Substitutions in a minibinder against an arsenate resistance operon repressor

Our target is an arsenate resistance operon repressor from Bacillota, or possibly one domain of it.

Its sequence is: MKMNTIEIYDSKLTDVRAGCGGNSEVMRIATIIKALVAEGKNIHRYGLIENPEMFTVNKIVDEALKNESALAFPITVVDGEIKRNGTYPSNLELATWLGMTQEELVVLLMKAKMSSRSFCGGDCC

We start from this 86-residue minibinder: SREAKFAKIVDSALTYVKDPKDAKILRRIKRKGRKAMRNGDKKLLRKVRRLVRKLARKYEKKTDSHDKIIHVILIELDKILEAAIN

Predicted complex (target, then binder):
Amino acid sequence: MKMNTIEIYDSKLTDVRAGCGGNSEVMRIATIIKALVAEGKNIHRYGLIENPEMFTVNKIVDEALKNESALAFPITVVDGEIKRNGTYPSNLELATWLGMTQEELVVLLMKAKMSSRSFCGGDCC
Amino acid sequence: SREAKFAKIVDSALTYVKDPKDAKILRRIKRKGRKAMRNGDKKLLRKVRRLVRKLARKYEKKTDSHDKIIHVILIELDKILEAAIN
């Protein structure tokens, strides 16, 4: 089976009121993960604050922190191997790791944009 | 709210902390930080920030992964306090 698993270990809170000062990378990642999961892809994000159990007694997290401090996060793990730390992967990187073509990614992003609703208007700023 | 976000982050740190003395300090930080944010008390916010920074310096030197995680959380607390003061 060539079904890759992506896990992103993140120190940032998923900012539910983020439209006015939240981390745009966290929002981008949350958006594409939601879209990828809807297409049956095996991708997960764990927040240090939201999912402490995923960080407790975790050899992958221990490895990333070995010579790093706060700068180790986010940690991107593909099939149990750290592929990126300190920065978020691009949408294209995620798609490539999951075996998607660039065309499939474009279609996915168009679907996600068409099905989303802006909640920034009334609550944002 | 900023107060709610602050409280949630302190609770996360309490999940990881093993030292009961540090847990007591974190609970004090939570209580006083929330009060200061509700009242707009910048003097108290600066006092709370000094407590957070002192604890962060303690955890910066630790090598255990749990302690490093606490350090990461304390850095996030400092950022929220800075935003509330400035």

The site spans loops and helices of the target, with nonpolar residues such as Leu13, Leu48, Ile49 and Pro52 alongside polar ones such as Thr56 and Asp62. The binder meets it with helices 1 and 4. Nothing here is measured: the structures are predicted, and each effect on binding is a computed judgment of the modelled interface. We compare each design with the best so far, which we call the template.

1. We begin with Ile73 to Val, in binder helix 4, and the design is predicted to bind more weakly. Ile73 rests against target Leu48, whereas the valine variant cannot be placed reliably. Being one carbon shorter, valine may leave that packing incomplete.

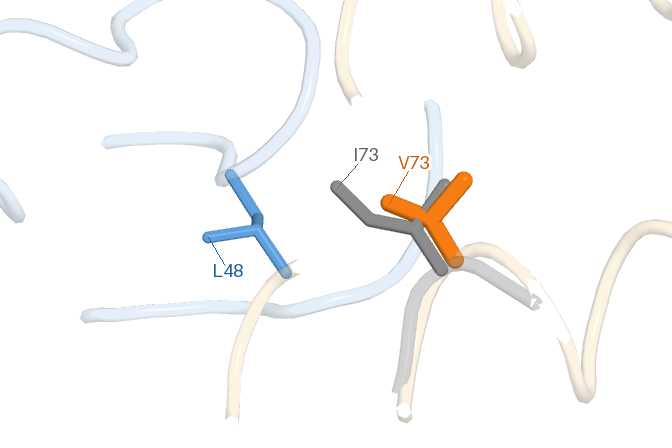
Ile73 to Val near target Leu48, overlaid on the template's pose, with the old side chain gray, the new one orange and target residues blue. Each close-up shows one of several predicted models, with close polar atoms joined by dashes; a bond that most other predictions lack is treated as absent in the text.

2. Changing Arg2 to Met, in helix 1, leaves predicted binding about the same. Neither side chain keeps a contact with the target. Binder Tyr16 picks up target Phe55, to no evident benefit, and we keep arginine.

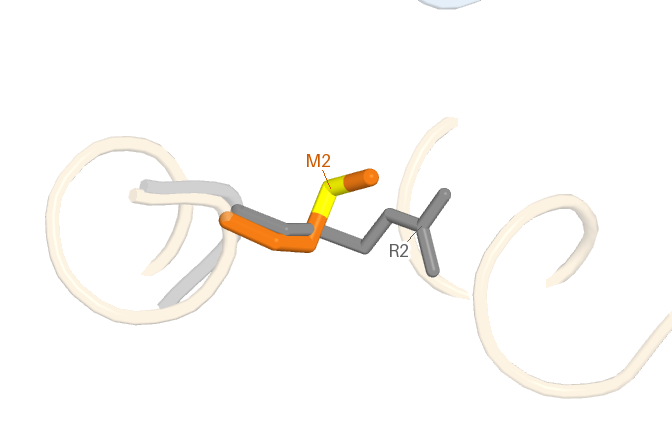
Arg2 to Met in overlay, with no target residue near enough to draw.

3. With Thr15 to Leu in helix 1 and Val72 to Thr in helix 4, the design is predicted to bind more weakly. Thr15 only grazes target Pro52, while Val72 sits among target Leu48, Ala70 and Phe73. A hydroxyl may suit that oily patch poorly, but the new pose is uncertain and we cannot separate the substitutions.

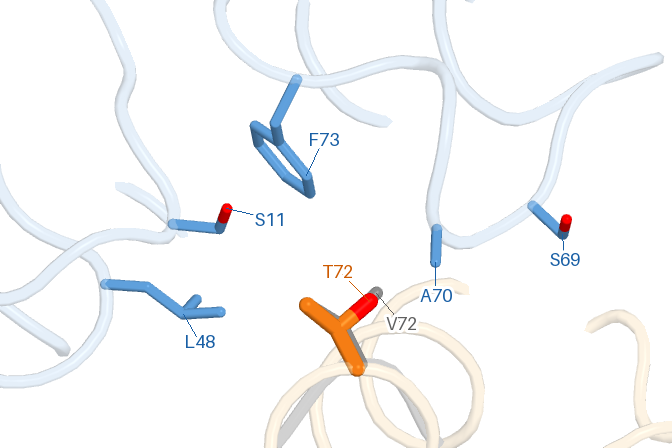
Val72 to Thr, overlaid near target Leu48, Ala70 and Phe73.

4. Next comes Ile9 to Leu, in helix 1, which is predicted to bind more weakly. Ile9 lies against target Leu13 and Ile49, and with leucine no dependable pose emerges. The two side chains are isomers, so shape is probably what matters.

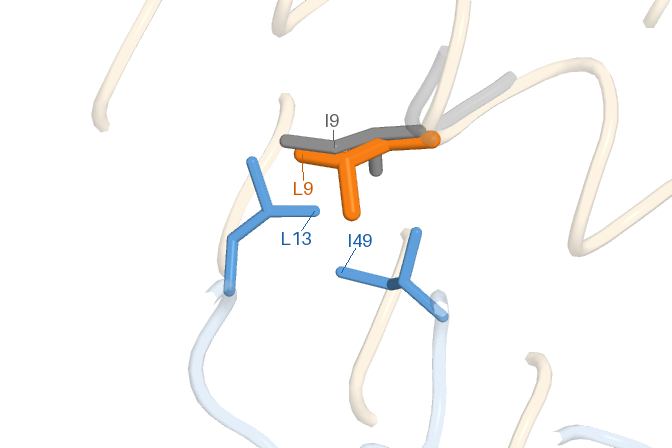
Ile9 to Leu, overlaid near target Leu13 and Ile49.

5. Pairing Lys5 to Ala with Ser12 to Val, both in helix 1, gives a design predicted to bind more tightly. Ala5 largely gives up lysine's contact with target Leu13, while Val12 keeps serine's contact with target Ile49 and adds Pro52. Elsewhere, binder His66 gains a hydrogen bond to the backbone of target Thr56, and binder Val72 leaves target Leu48. Better nonpolar packing at position 12 is plausible, though either substitution could be responsible. Both enter the template.

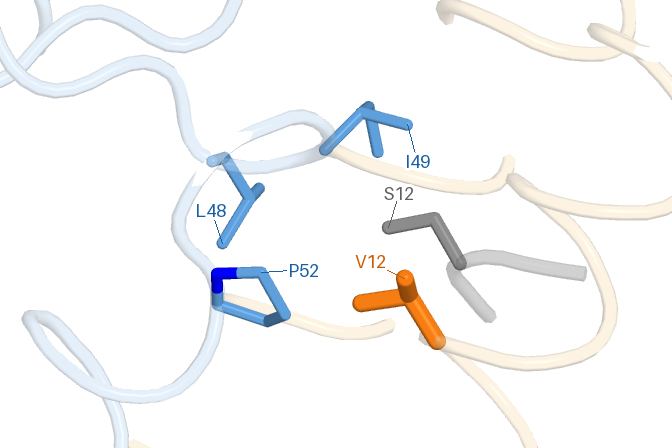
Ser12 to Val, with target Leu48, Ile49 and Pro52.

6. Still in helix 1, we take Val12 to Met and Tyr16 to Phe, and the result is predicted to bind much more weakly. In the template, Val12 meets target Ile49 and Pro52, and Tyr16 hydrogen-bonds to target Thr56 and the Pro52 backbone. The variant has no trustworthy pose; methionine's length or the missing hydroxyl could be the cause.

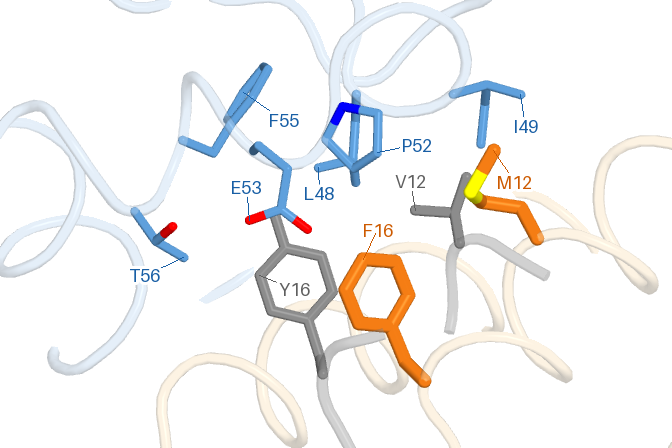
Val12 to Met and Tyr16 to Phe, with target Ile49, Pro52 and Thr56.

7. Ala5 to Ile, in helix 1, is predicted to bind about as tightly as the template. Alanine brushes target Leu13 and isoleucine reaches target Ala18, a contact that seems to add little. Alanine stays.

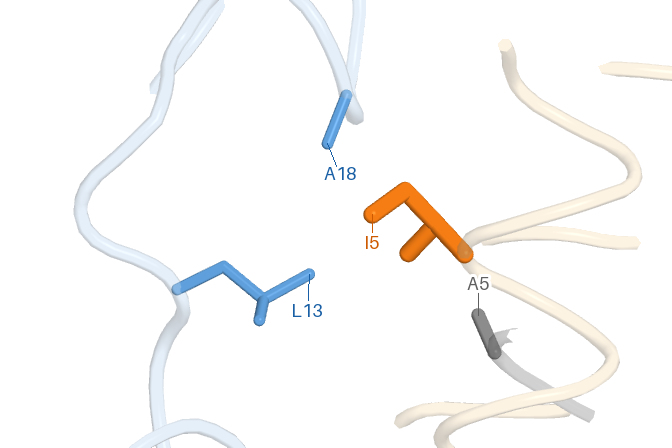
Ala5 to Ile, with target Leu13 and Ala18.

8. A design combining Tyr16 to Ala in helix 1 with Ile69 to Gln in helix 4 is predicted to bind much more weakly. Alanine cannot make tyrosine's hydrogen bonds, and glutamine puts a polar amide where Ile69 meets target Leu48, Phe55 and Leu65. Either loss could matter, and there is no reliable pose to inspect.

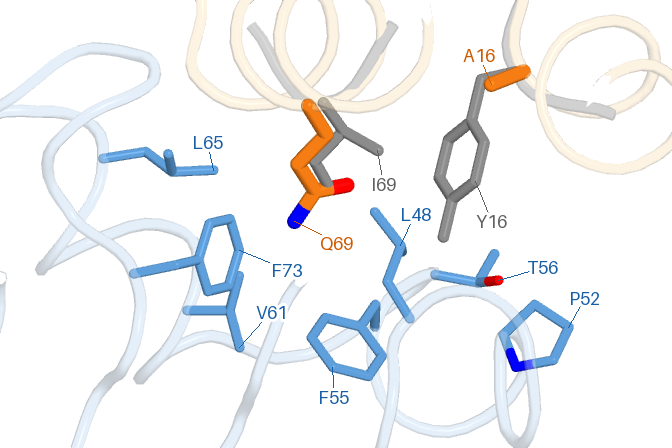
Tyr16 to Ala and Ile69 to Gln, overlaid near target Leu48, Pro52, Phe55, Thr56 and Leu65.

9. After Ile80 to Ala, in helix 4, the design is predicted to bind more tightly. Neither residue touches the target consistently. Binder Val72 regains target Leu48, while Tyr16's packing and His66's hydrogen bond at target Thr56 disappear. These contacts do not clearly explain the gain, which may be indirect. Ala80 joins the template.

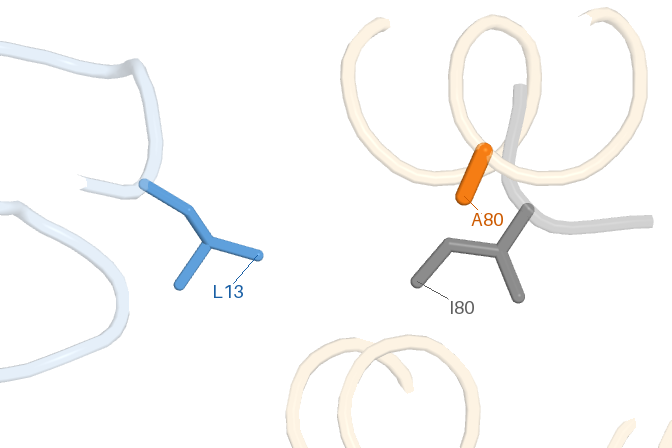
Ile80 to Ala, with target Leu13.

10. Now we try Tyr16 to Phe alone, and predicted binding is essentially unchanged. Phenylalanine trades the hydrogen bonds for packing against target Leu48, Phe55 and Thr56, and binder His66 returns to Thr56. The hydroxyl seems dispensable in this template, making Met12 the likelier problem in design 6. We keep tyrosine.

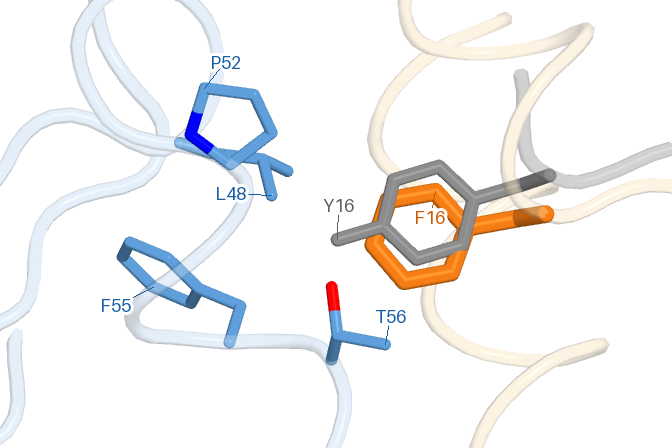
Tyr16 to Phe, with target Leu48, Pro52, Phe55 and Thr56.

11. Lys8 to Phe together with Tyr16 to Leu, both in helix 1, is predicted to bind much more weakly. Lys8 leans on target Ile49 and Tyr16 bonds to target Pro52 and Thr56, but the variant's placement is uncertain. Leucine may be a poor stand-in for a flat ring, or Phe8 may crowd the target.

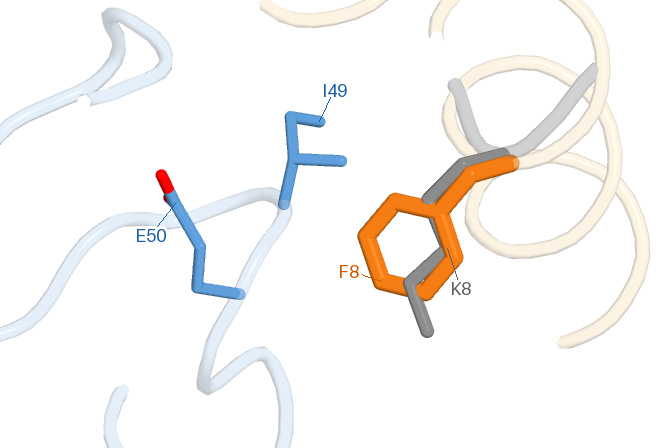
Lys8 to Phe, overlaid near target Ile49 and Glu50.

12. In helix 4, Val72 to Met with Glu76 to Leu yields a design predicted to bind much more weakly. Position 72 exchanges target Ala70 for Leu65, and position 76 moves from target Ser11 to Ile49. The binder shifts, and its Tyr16 loses the hydrogen bond to target Thr56. The new nonpolar contacts may come at the expense of overall fit, though we cannot blame either substitution alone.

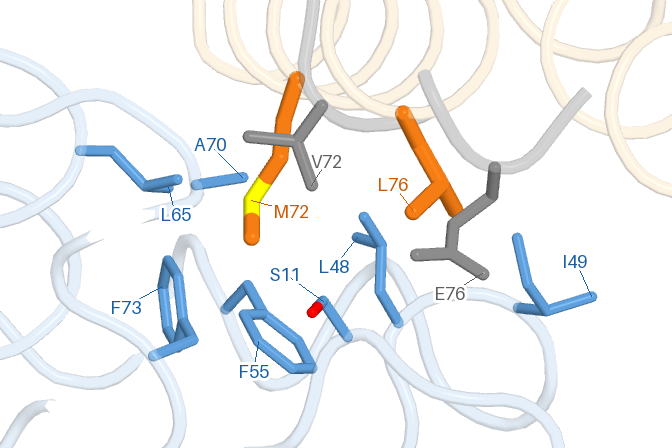
Val72 to Met and Glu76 to Leu, with target Ser11, Leu48, Ile49, Leu65, Ala70 and Phe73.

13. Back in helix 1, Ile9 to Ala is predicted to bind much more tightly. Isoleucine touches only target Ile49 in this template, while alanine touches Leu13 too, and the binder settles differently. Its His71 now hydrogen-bonds to target Ser69, its Val72 also meets Ser69, and its Ile75 reaches target Ala70. Binder Tyr16 swaps its former hydrogen bonds for one to target Glu53. Recalling leucine's result, we can infer that bulk at position 9 obstructs this seating. Ala9 goes into the template.

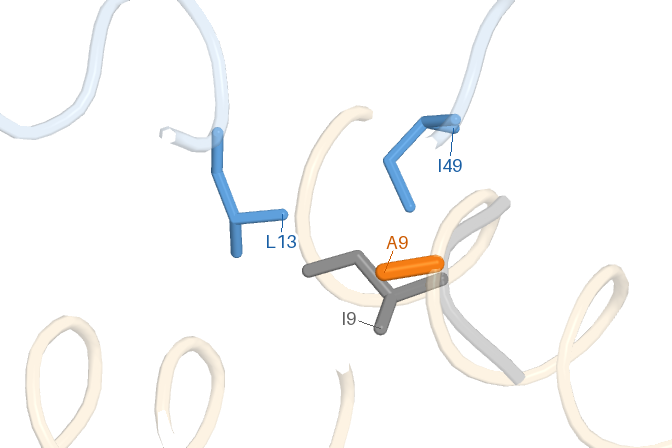
Ile9 to Ala, with target Leu13 and Ile49.

14. With Leu77 to Trp, in helix 4, the design is predicted to bind more weakly. Leucine scarcely reaches target Leu13, whereas tryptophan lies against it, and binder Lys68 adds a contact with target Lys66. These added contacts leave the weakening unexplained.

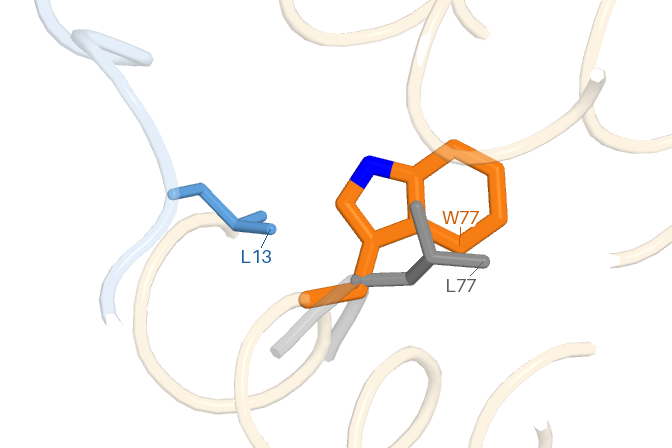
Leu77 to Trp, with target Leu13.

15. The design carrying Tyr16 to Asn, in helix 1, is predicted to bind much more weakly. Tyrosine covers target Pro52 and Glu53 and hydrogen-bonds to the latter; asparagine holds no lasting contact. Binder Glu76 also loses its hydrogen bond to target Ser11. Since phenylalanine is tolerated in design 10, the ring's reach and surface probably matter most.

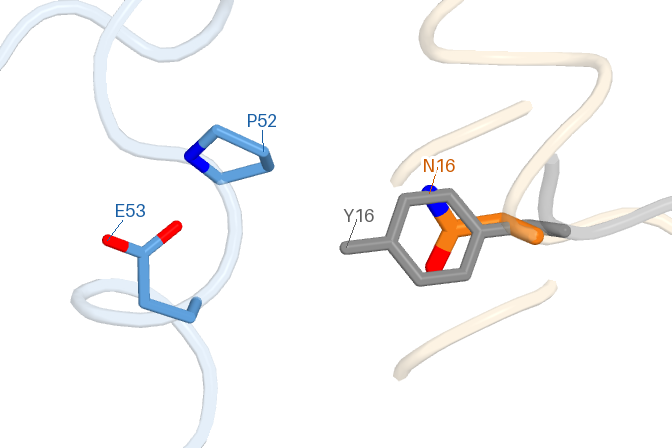
Tyr16 to Asn, with target Pro52 and Glu53.

16. When we change Glu76 to Tyr, in helix 4, the design is predicted to bind much more weakly. Glutamate hydrogen-bonds to target Ser11 and touches Leu13, while tyrosine lies against target Leu13, Leu48 and Ile49. The binder moves, its Val12 losing target Ile49 and Pro52 and its Tyr16 losing Pro52. The large ring appears to displace helix 1 from its patch.

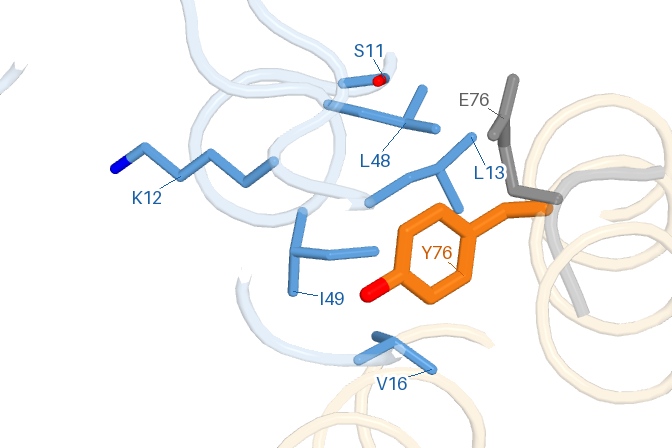
Glu76 to Tyr in overlay, with target Ser11, Leu13, Leu48 and Ile49.

Our best is therefore design 13, which carries Lys5 to Ala, Ile9 to Ala, Ser12 to Val and Ile80 to Ala. Its interface is modelled with confidence, and it is predicted to bind much more tightly than the start.

Its sequence is: SREAAFAKAVDVALTYVKDPKDAKILRRIKRKGRKAMRNGDKKLLRKVRRLVRKLARKYEKKTDSHDKIIHVILIELDKALEAAIN

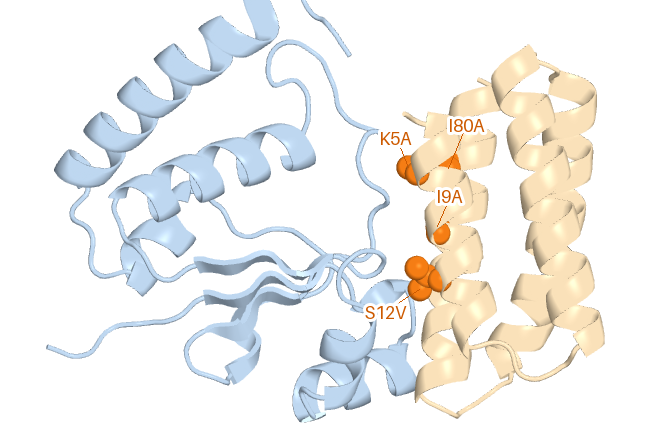
The whole final complex, with the target pale blue, the binder pale orange and side chains that differ from the start as orange spheres.

So what does this target want? On binder helix 1, the predictions favor compact nonpolar side chains facing target Leu13, Ile49 and Pro52: alanine at position 9 and probably valine at 12. Position 16 does best with an aromatic ring.

On helix 4, they favor keeping Ile69, Val72 and Ile73 against target Leu48 and Ile49, although the evidence for 69 and 72 comes from paired substitutions. Around that core, the best model has binder Ser65, His71 and Glu76 hydrogen-bonding to target Asp62, Ser69 and Ser11, respectively. Alanine is preferred to isoleucine at 80, even without direct contact.

The predictions argue against leucine or isoleucine at binder position 9, losing the ring at 16, shortening 73, and large aromatics at 76 or 77. At this site, they favor side chains that let both helices sit against the target together over bulk that adds a local contact.